Side-chain swaps in a minibinder against a heme biosynthesis enzyme

The target was an enzyme of heme biosynthesis from Cytophagales.

Target sequence: MSNLSRIESLKSYAEQEPENPFNWYALALEYRVQNPEQALFYFNKLLNEFKVYLPTYFHAASLHSEMNLIEKAQNIYEEGISLAKDQKDNHALRELQNAYQNFLIENDLD

Starting binder sequence: MEELIEKIRSTDDELEILSAVLEILKKNKKKGLSEENKNAILDAAKEKEPLYSIIYAILRNAGSAPGFEKAIKKLERLRALKQ

This is the structural model for those sequences.
């Protein structure tokens, strides 16, 4: 199945079940490499409409940092870390903390 | 379980990885997936983005009962999209 066909299928799934953040997240990841602006659009939708969907935070922060939106990236990392603690997801917490530490070093914010 | 984990680790073929994860879930449908087994799957897939992130997102809510069935359904759908 071509990348364009996968994106169209993922869009259809997300539109059929708009309250399911997994579908929007999968769509964002499909765009991540080849259309980062479109991926950013879907990550921002997730951050605004599905604030407690923890998987969003790592990739949303990473993409904002990659696009030189440093202040927003920092806020997203901090929010994600707090949420990982609230949800007791130690796997995500470890990954977010490691990514956040690297982000701070790379941007001279440590 | 160790054979399927090693399959995940040893291949870069997304269909093979998804099939192995799906087989693990189906074999553990009644017992659920322990944190140890979930971590083993994630460790095996760690360097294989974006599939790693998708597997994490699916497995984080894979408990017994309806959460586990939803995880299987998501994996089956993703595998179909990769064919």
């Amino acid at each position: 199945m071509s990348n364009l066909s996968r994106i169209e299928s993922l869009k259809s799934y997300a539109e059929q079940e708009p309250e399911n953040p997994f579908n929007w997240y999968a769509l964002a990841l499909e765009y991540r490499v080849q259309n980062p602006e479109q991926a950013l659009f879907y990550f921002n939708k997730l951050l605004n409409e599905f604030k407690v969907y923890l998987p969003t935070y790592f990739h949303a922060a990473s993409l904002h940092s990659e696009m030189n939106l440093i202040e927003k990236a920092q806020n997203i990392y901090e929010e994600g870390i707090s949420l990982a603690k609230d949800q007791k997801d130690n796997h995500a917490l470890r990954e977010l903390q490691n990514a956040y530490q690297n982000f701070l070093i790379e941007n001279d914010l440590d | 379980m160790e054979e399927l984990i090693e399959k995940i680790r040893s291949t870069d073929d997304e269909l093979e990885i998804l099939s192995a994860v799906l087989e693990i879930l189906k074999k553990n449908k009644k017992k659920g997936l322990s944190e140890e087994n979930k971590n083993a799957i994630l460790d095996a897939a760690k360097e294989k983005e974006p599939l790693y992130s998708i597997i994490y997102a699916i497995l984080r809510n894979a408990g017994s009962a309806p959460g586990f069935e939803k995880a299987i359904k998501k994996l089956e759908r993703l595998r179909a999209l990769k064919q």

Nothing was measured in a lab; every structure and effect described here was predicted by a computer model.

1. The first variant carried L42->N in helix 3 of the binder, where the leucine had rested against target H91. By the model, it was far less likely to bind, and the starting design remained the parent sequence. The variant could not be placed reliably on the target, so its contacts were unknown. A small polar amide was probably a poor substitute for nonpolar surface beside the histidine ring.

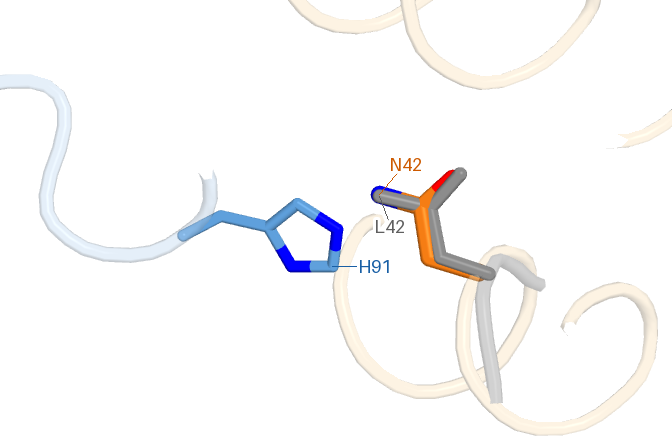
L42->N near target H91, overlaid on the parent's pose, with the old side chain in gray, the new one in orange and the target in blue. Here and below, any dashes link polar atoms that lie close in one sampled model; the discussion ignores those that don't recur across predictions.

2. The swap L42->Y put an aromatic ring in place of the same leucine next to target H91. The modelled interface improved, and this variant became the parent sequence. Binder Y42 still lay against H91, so the gain may have come from a flat ring covering the histidine better than a branched side chain did.

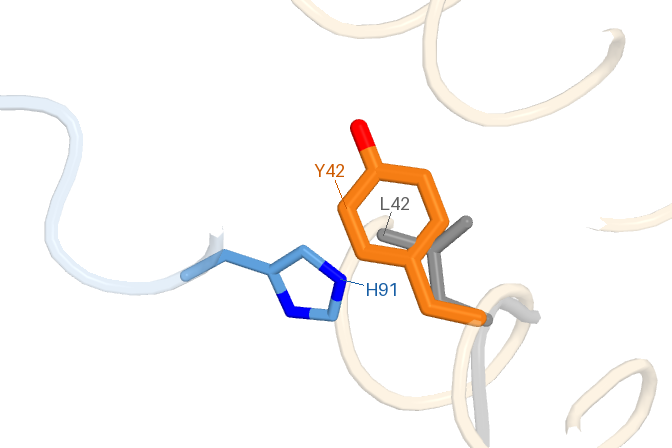
L42->Y beside target H91.

3. Two swaps came together, E49->H in a binder loop and Y56->R in helix 4. E49 had only grazed target H59, whereas Y56 had packed against target P55, D89 and H91 and hydrogen-bonded to D89. The calculation strongly disfavored the pair, and neither was kept. No dependable pose emerged. Loss of the well-connected tyrosine seemed the likelier cause, although this variant could not separate the two swaps.

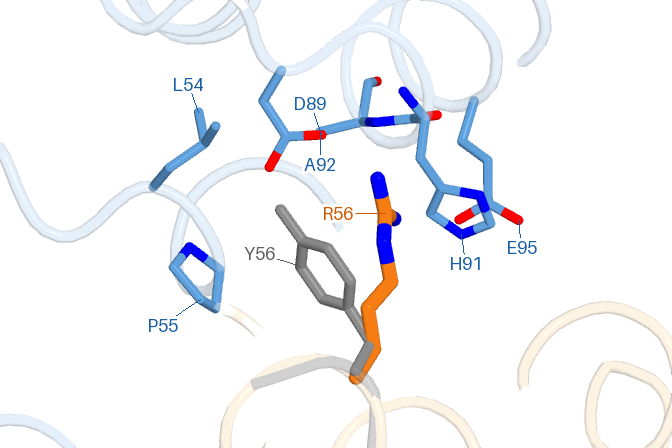
Y56->R overlaid on the parent's pose, among target P55, D89, H91 and E95.

4. In binder helix 5, K82->Y replaced a lysine that had sat close to another positive residue, target R6. The variant ranked higher and became the parent sequence. Y82 packed against R6 and hydrogen-bonded to target E30. Elsewhere, binder L81 picked up contact with target Y13, while binder I54 lost touch with target A26. Trading charge repulsion for a ring that could lie along the arginine plausibly explained the gain.

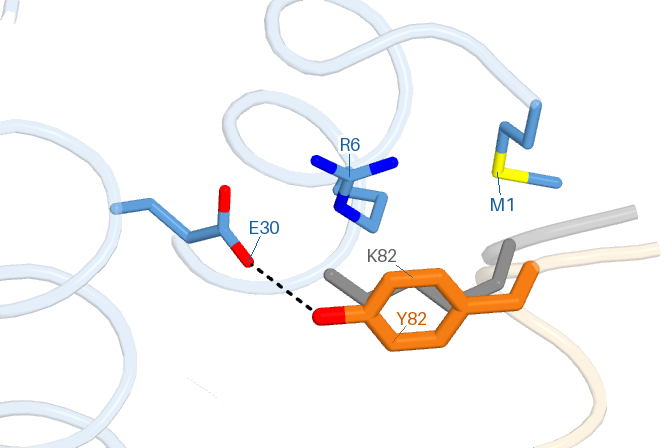
K82->Y with target M1, R6 and E30.

5. With Y42->F, the binder tyrosine that leaned on target H91 lost its hydroxyl. This was predicted to be harmless but no help, so the parent sequence kept Y42. Phenylalanine made the same contact with H91, which suggested that the ring, rather than the hydroxyl, had given tyrosine its advantage over leucine.

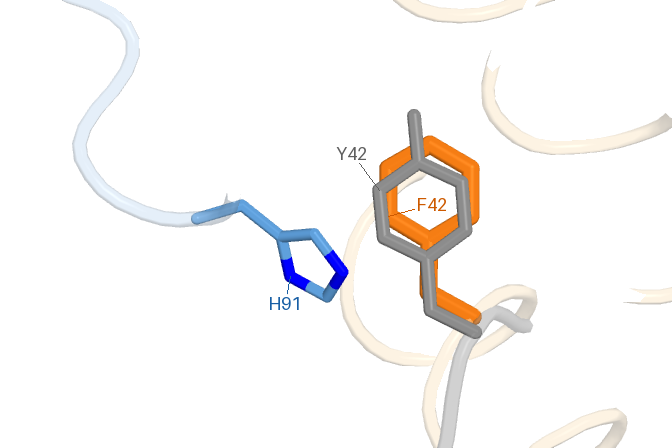
Y42->F next to target H91.

6. The next variant combined I54->V in binder helix 4 with L81->F in helix 5. I54 had touched target F22 and L29, and L81 had touched target R6, L10 and Y13. The modelled interface deteriorated, and both swaps were dropped. V54 kept F22 and met target A26 but no longer reached L29, while F81 added target M1 and S9 to the leucine's partners. Either the shorter valine or the bulkier phenylalanine could have fitted poorly; touching more of the target did not ensure a better prediction.

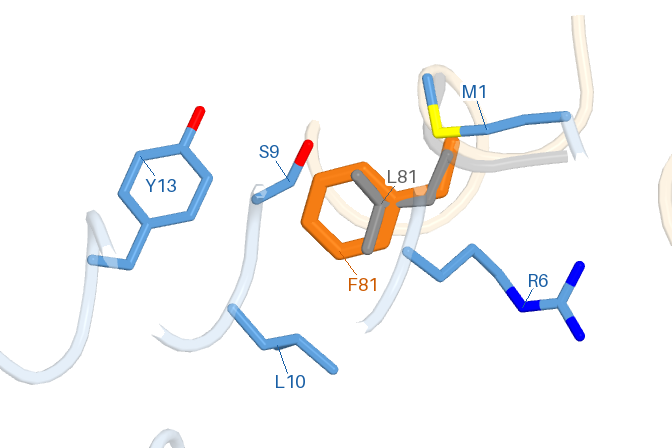
L81->F among target M1, R6, S9, L10 and Y13.

7. The swap L81->D placed an acid where the binder leucine had contacted target R6, L10 and Y13. The variant ranked about level with the parent sequence, which stayed in place. D81 lost L10 but still touched R6 and Y13, forming a hydrogen bond to the latter, and binder S53 gained contact with target L29. The new interactions may have offset the lost hydrophobic packing.

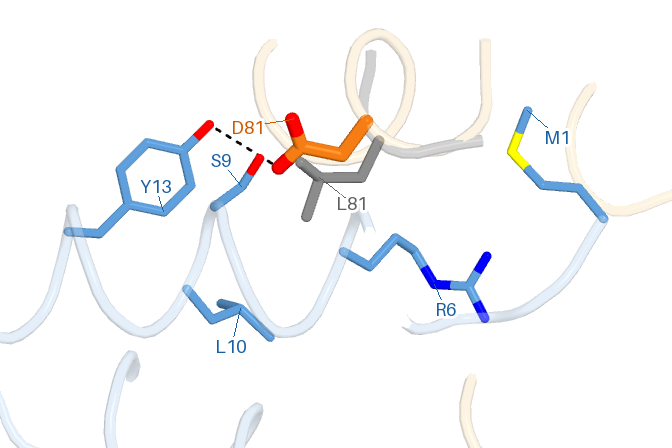
L81->D with target R6, L10, Y13 and their neighbors.

8. Binder helix 4 received both Y52->A and I58->L. Y52 had hydrogen-bonded to target H91 and E95 and packed against E95, while I58 had rested on target F22. The calculation neither favored nor disfavored the pair, and it was not carried forward. A52 made no lasting contact, L58 still met F22, and binder L81 gained target S9. The tyrosine's hydrogen bonds apparently contributed little, and leucine seemed an adequate stand-in for isoleucine.

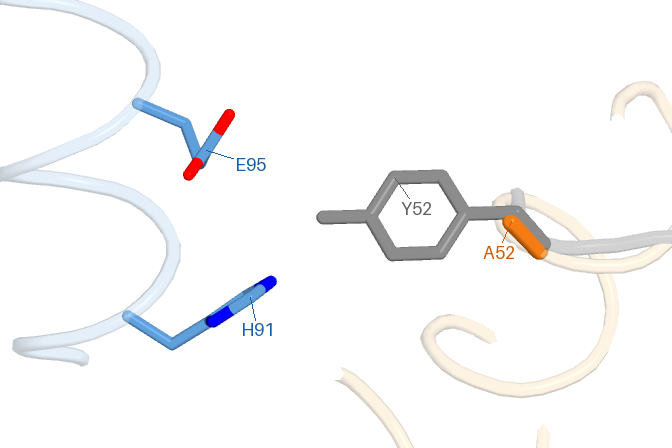
Y52->A near target H91 and E95.

9. In binder helix 5, R77->F exchanged an arginine lying against target Y13 for an uncharged ring. By the model, binding was about as likely as before, and R77 stayed. F77 packed against target L10 as well as Y13, but binder L81 lost Y13 and binder A57 lost target F22. The local gain may have been cancelled by looser packing elsewhere.

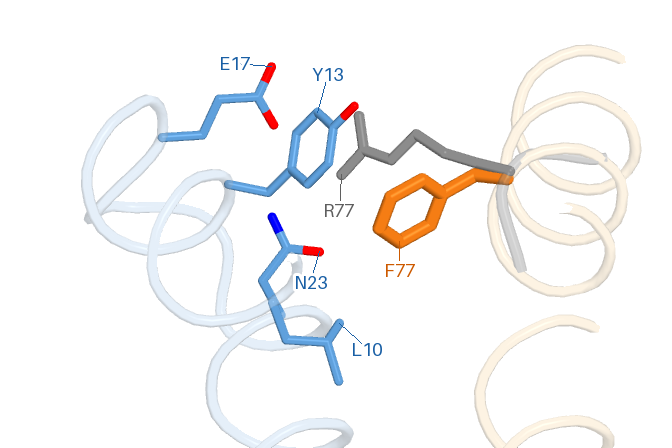
R77->F with target L10, Y13, E17 and N23.

10. Here Y56->R was made alone, removing the binder ring that sat against target P55, D89 and H91 and hydrogen-bonded to D89. The swap was predicted to be harmful and was not kept. R56 formed a salt bridge with target E95 but retained none of the tyrosine's contacts, and binder Y52 lost its hold on H91 and E95. An ion pair apparently could not replace a well-seated ring. The drop was smaller than in variant 3, but that variant also carried E49->H and had a different parent sequence.

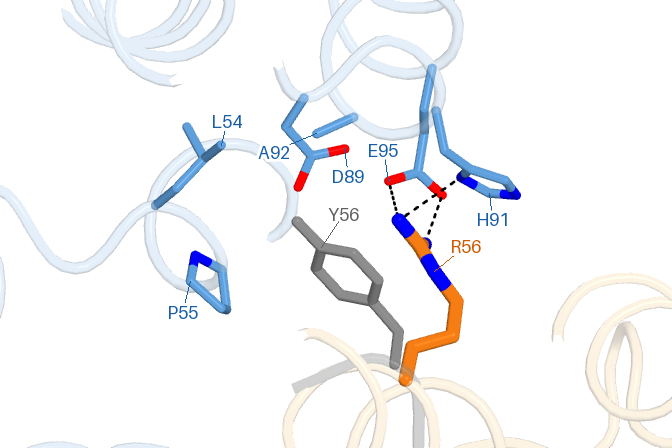
Y56->R among target P55, D89, H91 and E95.

11. The swap R60->Y altered an arginine in binder helix 4 that had packed against target L54 and P55, hydrogen-bonded to Q87 and formed a salt bridge with D89. The ranking hardly moved, and the parent sequence kept R60. Y60 touched only P55, while binder L81 gained target S9. The contacts did not readily explain why losing so much cost so little, though exposed polar bonds often bring little net benefit because water competes for them.

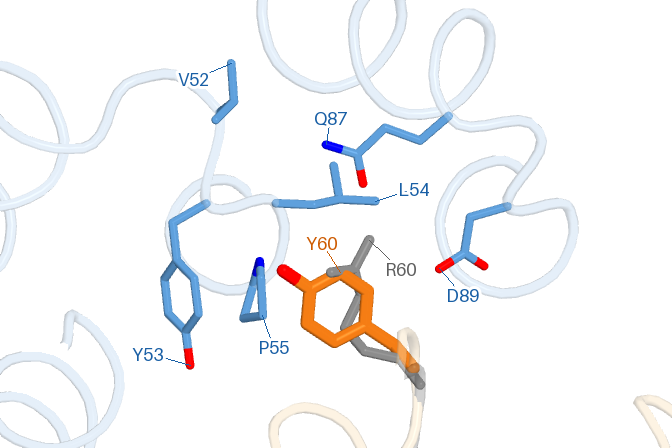
R60->Y with target L54, P55, Q87 and D89.

12. With Y52->N, a short amide replaced the binder tyrosine that had hydrogen-bonded to target H91 and E95 and leaned on E95. The swap was predicted to be harmless, with no gain to carry forward. N52 found no stable partner on the target. Made alone, this change supported the inference from variant 8 that the contacts of Y52 were dispensable.

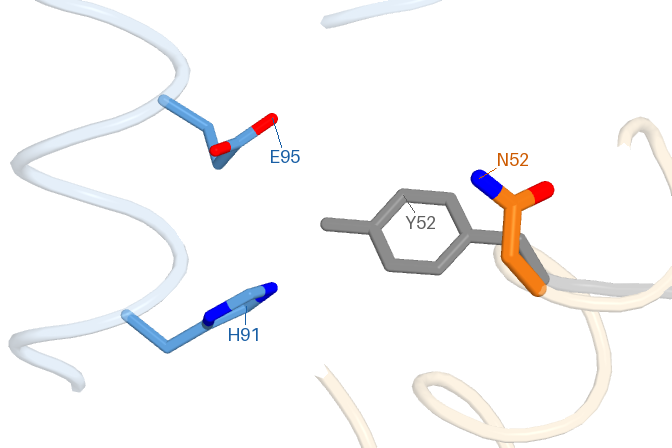
Y52->N near target H91 and E95.

13. The swap R77->K kept a positive charge at the binder position that rested on target Y13. The modelled interface neither improved nor deteriorated appreciably, and the parent sequence was unchanged. K77 also packed against Y13. Arginine, lysine and phenylalanine all offer some nonpolar surface, which may have been all this contact required.

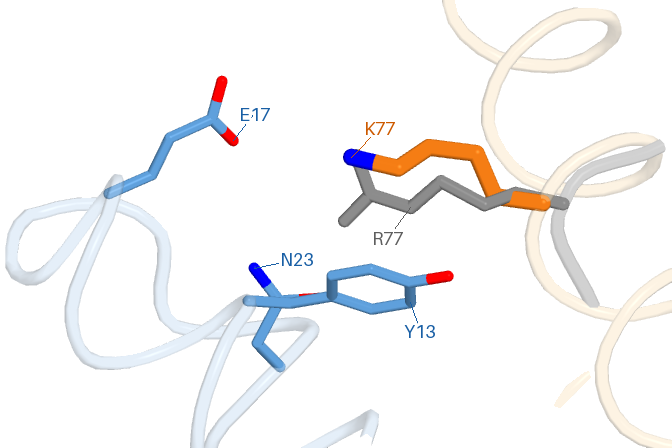
R77->K with target Y13, E17 and N23.

14. Two swaps in binder helix 5, F68->V and L78->Y, changed residues that had made no persistent contact with the target. The calculation favored this variant, and it became the parent sequence with both swaps. V68 remained out of contact, but Y78 reached target F22. Binder I54 also regained target A26, and binder R77 formed a hydrogen bond to target Q16. New aromatic packing on F22 was the most plausible reason, although neither swap was tested alone and an indirect effect of V68 remained possible.

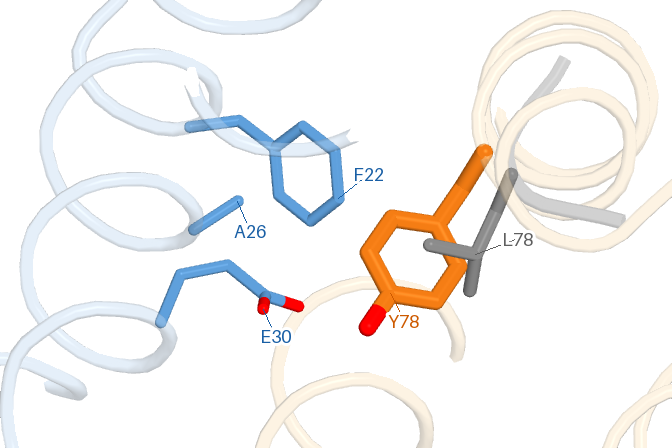
L78->Y with target F22, A26 and E30.

15. The swap Y52->I put a branched hydrophobic residue where the binder tyrosine had hydrogen-bonded to target H91 and E95. The variant ranked about the same as the new parent sequence and was set aside. I52 did not engage the target consistently. As with alanine and asparagine, the result suggested that the interface leaned little on this side chain.

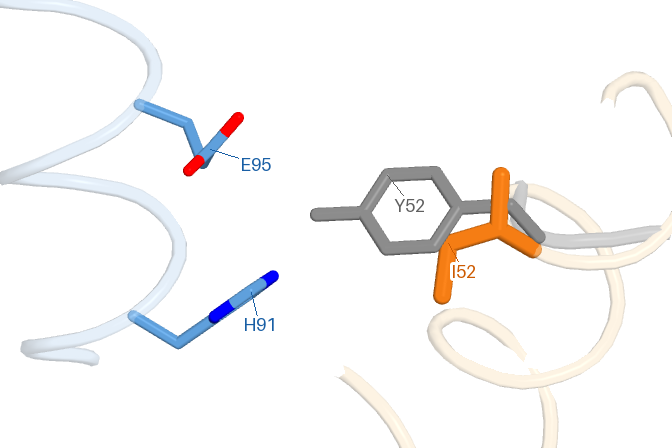
Y52->I near target H91 and E95.

16. In the binder loop before helix 4, E49->L removed an acid that had only brushed target H59. By the model, the variant was about as likely to bind as the parent sequence, which retained E49. L49 had no regular target partner. Nearby, binder S53 gained a backbone-mediated hydrogen bond with target Y25 and stopped packing against H59. Position 49 was probably too peripheral for this change to matter.

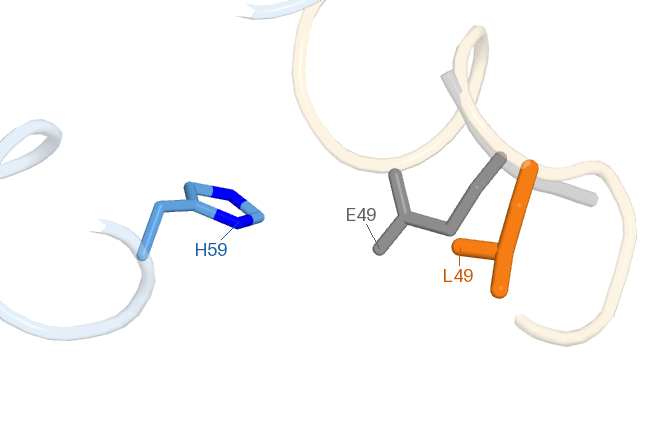
E49->L near target H59.

17. This variant paired Y52->A with R60->K in binder helix 4. Y52 had hydrogen-bonded to target H91 and E95, and R60 had engaged target L54, P55, Q87 and D89. The calculation was essentially indifferent, and neither swap was adopted. A52 fell out of contact, while K60 lost P55 but preserved the packing on L54, the hydrogen bond to Q87 and the salt bridge with D89. Being long and positive, lysine could presumably do most of what arginine had done.

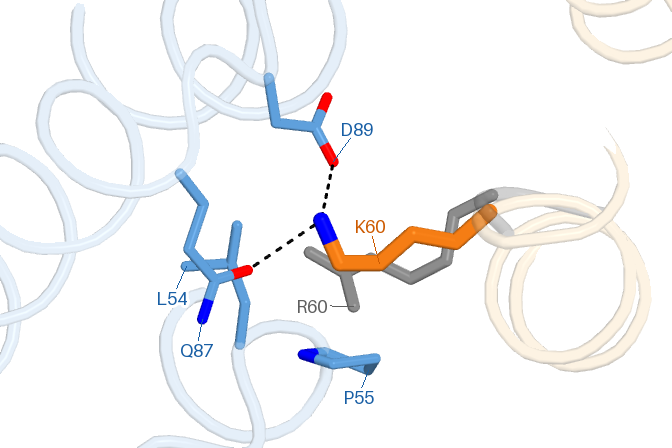
R60->K with target L54, P55, Q87 and D89.

18. The swap I54->R introduced a long, charged side chain in binder helix 4, where isoleucine had nestled among target F22, A26 and L29. The modelled interface deteriorated sharply, and I54 was retained. R54 packed against target A26, L29 and E30, hydrogen-bonded to the A26 backbone and formed a salt bridge with E30. However, both it and binder Y78 lost contact with F22. The new polar bonds probably could not repay the disruption of this hydrophobic patch.

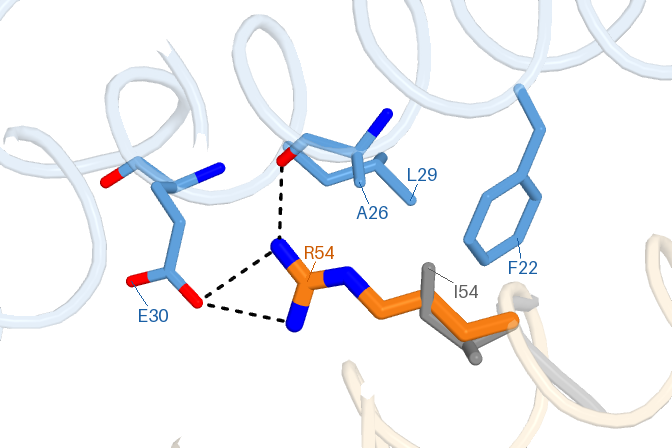
I54->R among target F22, A26, L29 and E30.

19. With G63->A, a methyl group was added to a binder loop glycine that had no sustained contact with the target. The swap was predicted to be harmless but brought no benefit, and it was not kept. A63 likewise stayed clear of the target, and the loop apparently accommodated the extra bulk.

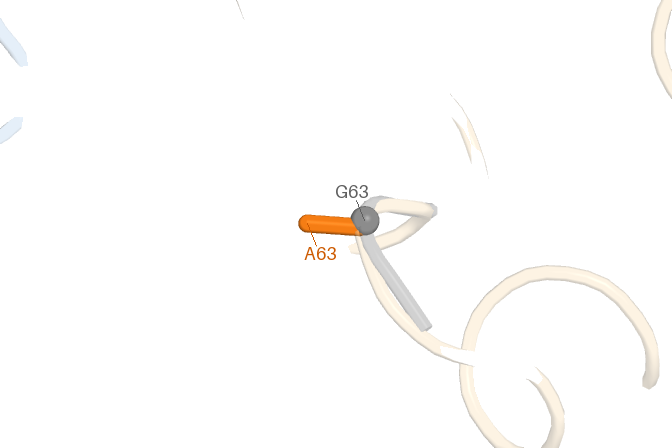
G63->A in the binder, with no target residue close enough to be drawn.

The best design overall was variant 14, which carried L42->Y, F68->V, L78->Y and K82->Y. It ranked far higher than the starting design, and its interface was predicted with confidence.

Final binder sequence: MEELIEKIRSTDDELEILSAVLEILKKNKKKGLSEENKNAIYDAAKEKEPLYSIIYAILRNAGSAPGVEKAIKKLERYRALYQ

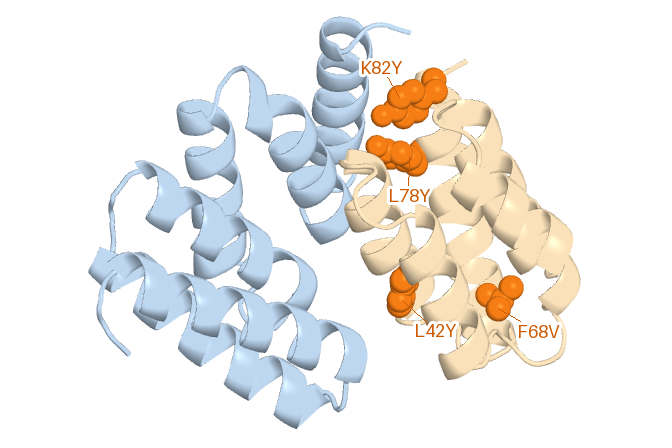
The whole final complex, with the target in pale blue, the binder in pale orange and the side chains that differ from the start as orange spheres.

Taken together, the predictions favored a binder that covered the target's hydrophobic patch at F22, A26 and L29. Binder I54 sat on this patch, with A57, I58, K74 and Y78 also gathered around F22. Isoleucine at 54 and tyrosine at 78 were the best-supported choices, although Y78 arrived together with V68. Around target H91, the calculation favored aromatic rings on the binder: tyrosine or phenylalanine at 42, and tyrosine at 56, where it also reached target P55 and D89. Beside target R6, it preferred a neutral tyrosine to lysine at binder position 82.

Other binder positions were forgiving. Position 52 accepted small, polar and hydrophobic residues, 60 accepted lysine or tyrosine, 77 accepted lysine or phenylalanine, and 81 accepted aspartate. The choices to avoid, by the model, were asparagine at 42, arginine at 54 or 56, and the combination of valine at 54 with phenylalanine at 81. At 54 and 56, the predictions favored well-fitted hydrophobic or aromatic packing even when the alternative offered a new salt bridge.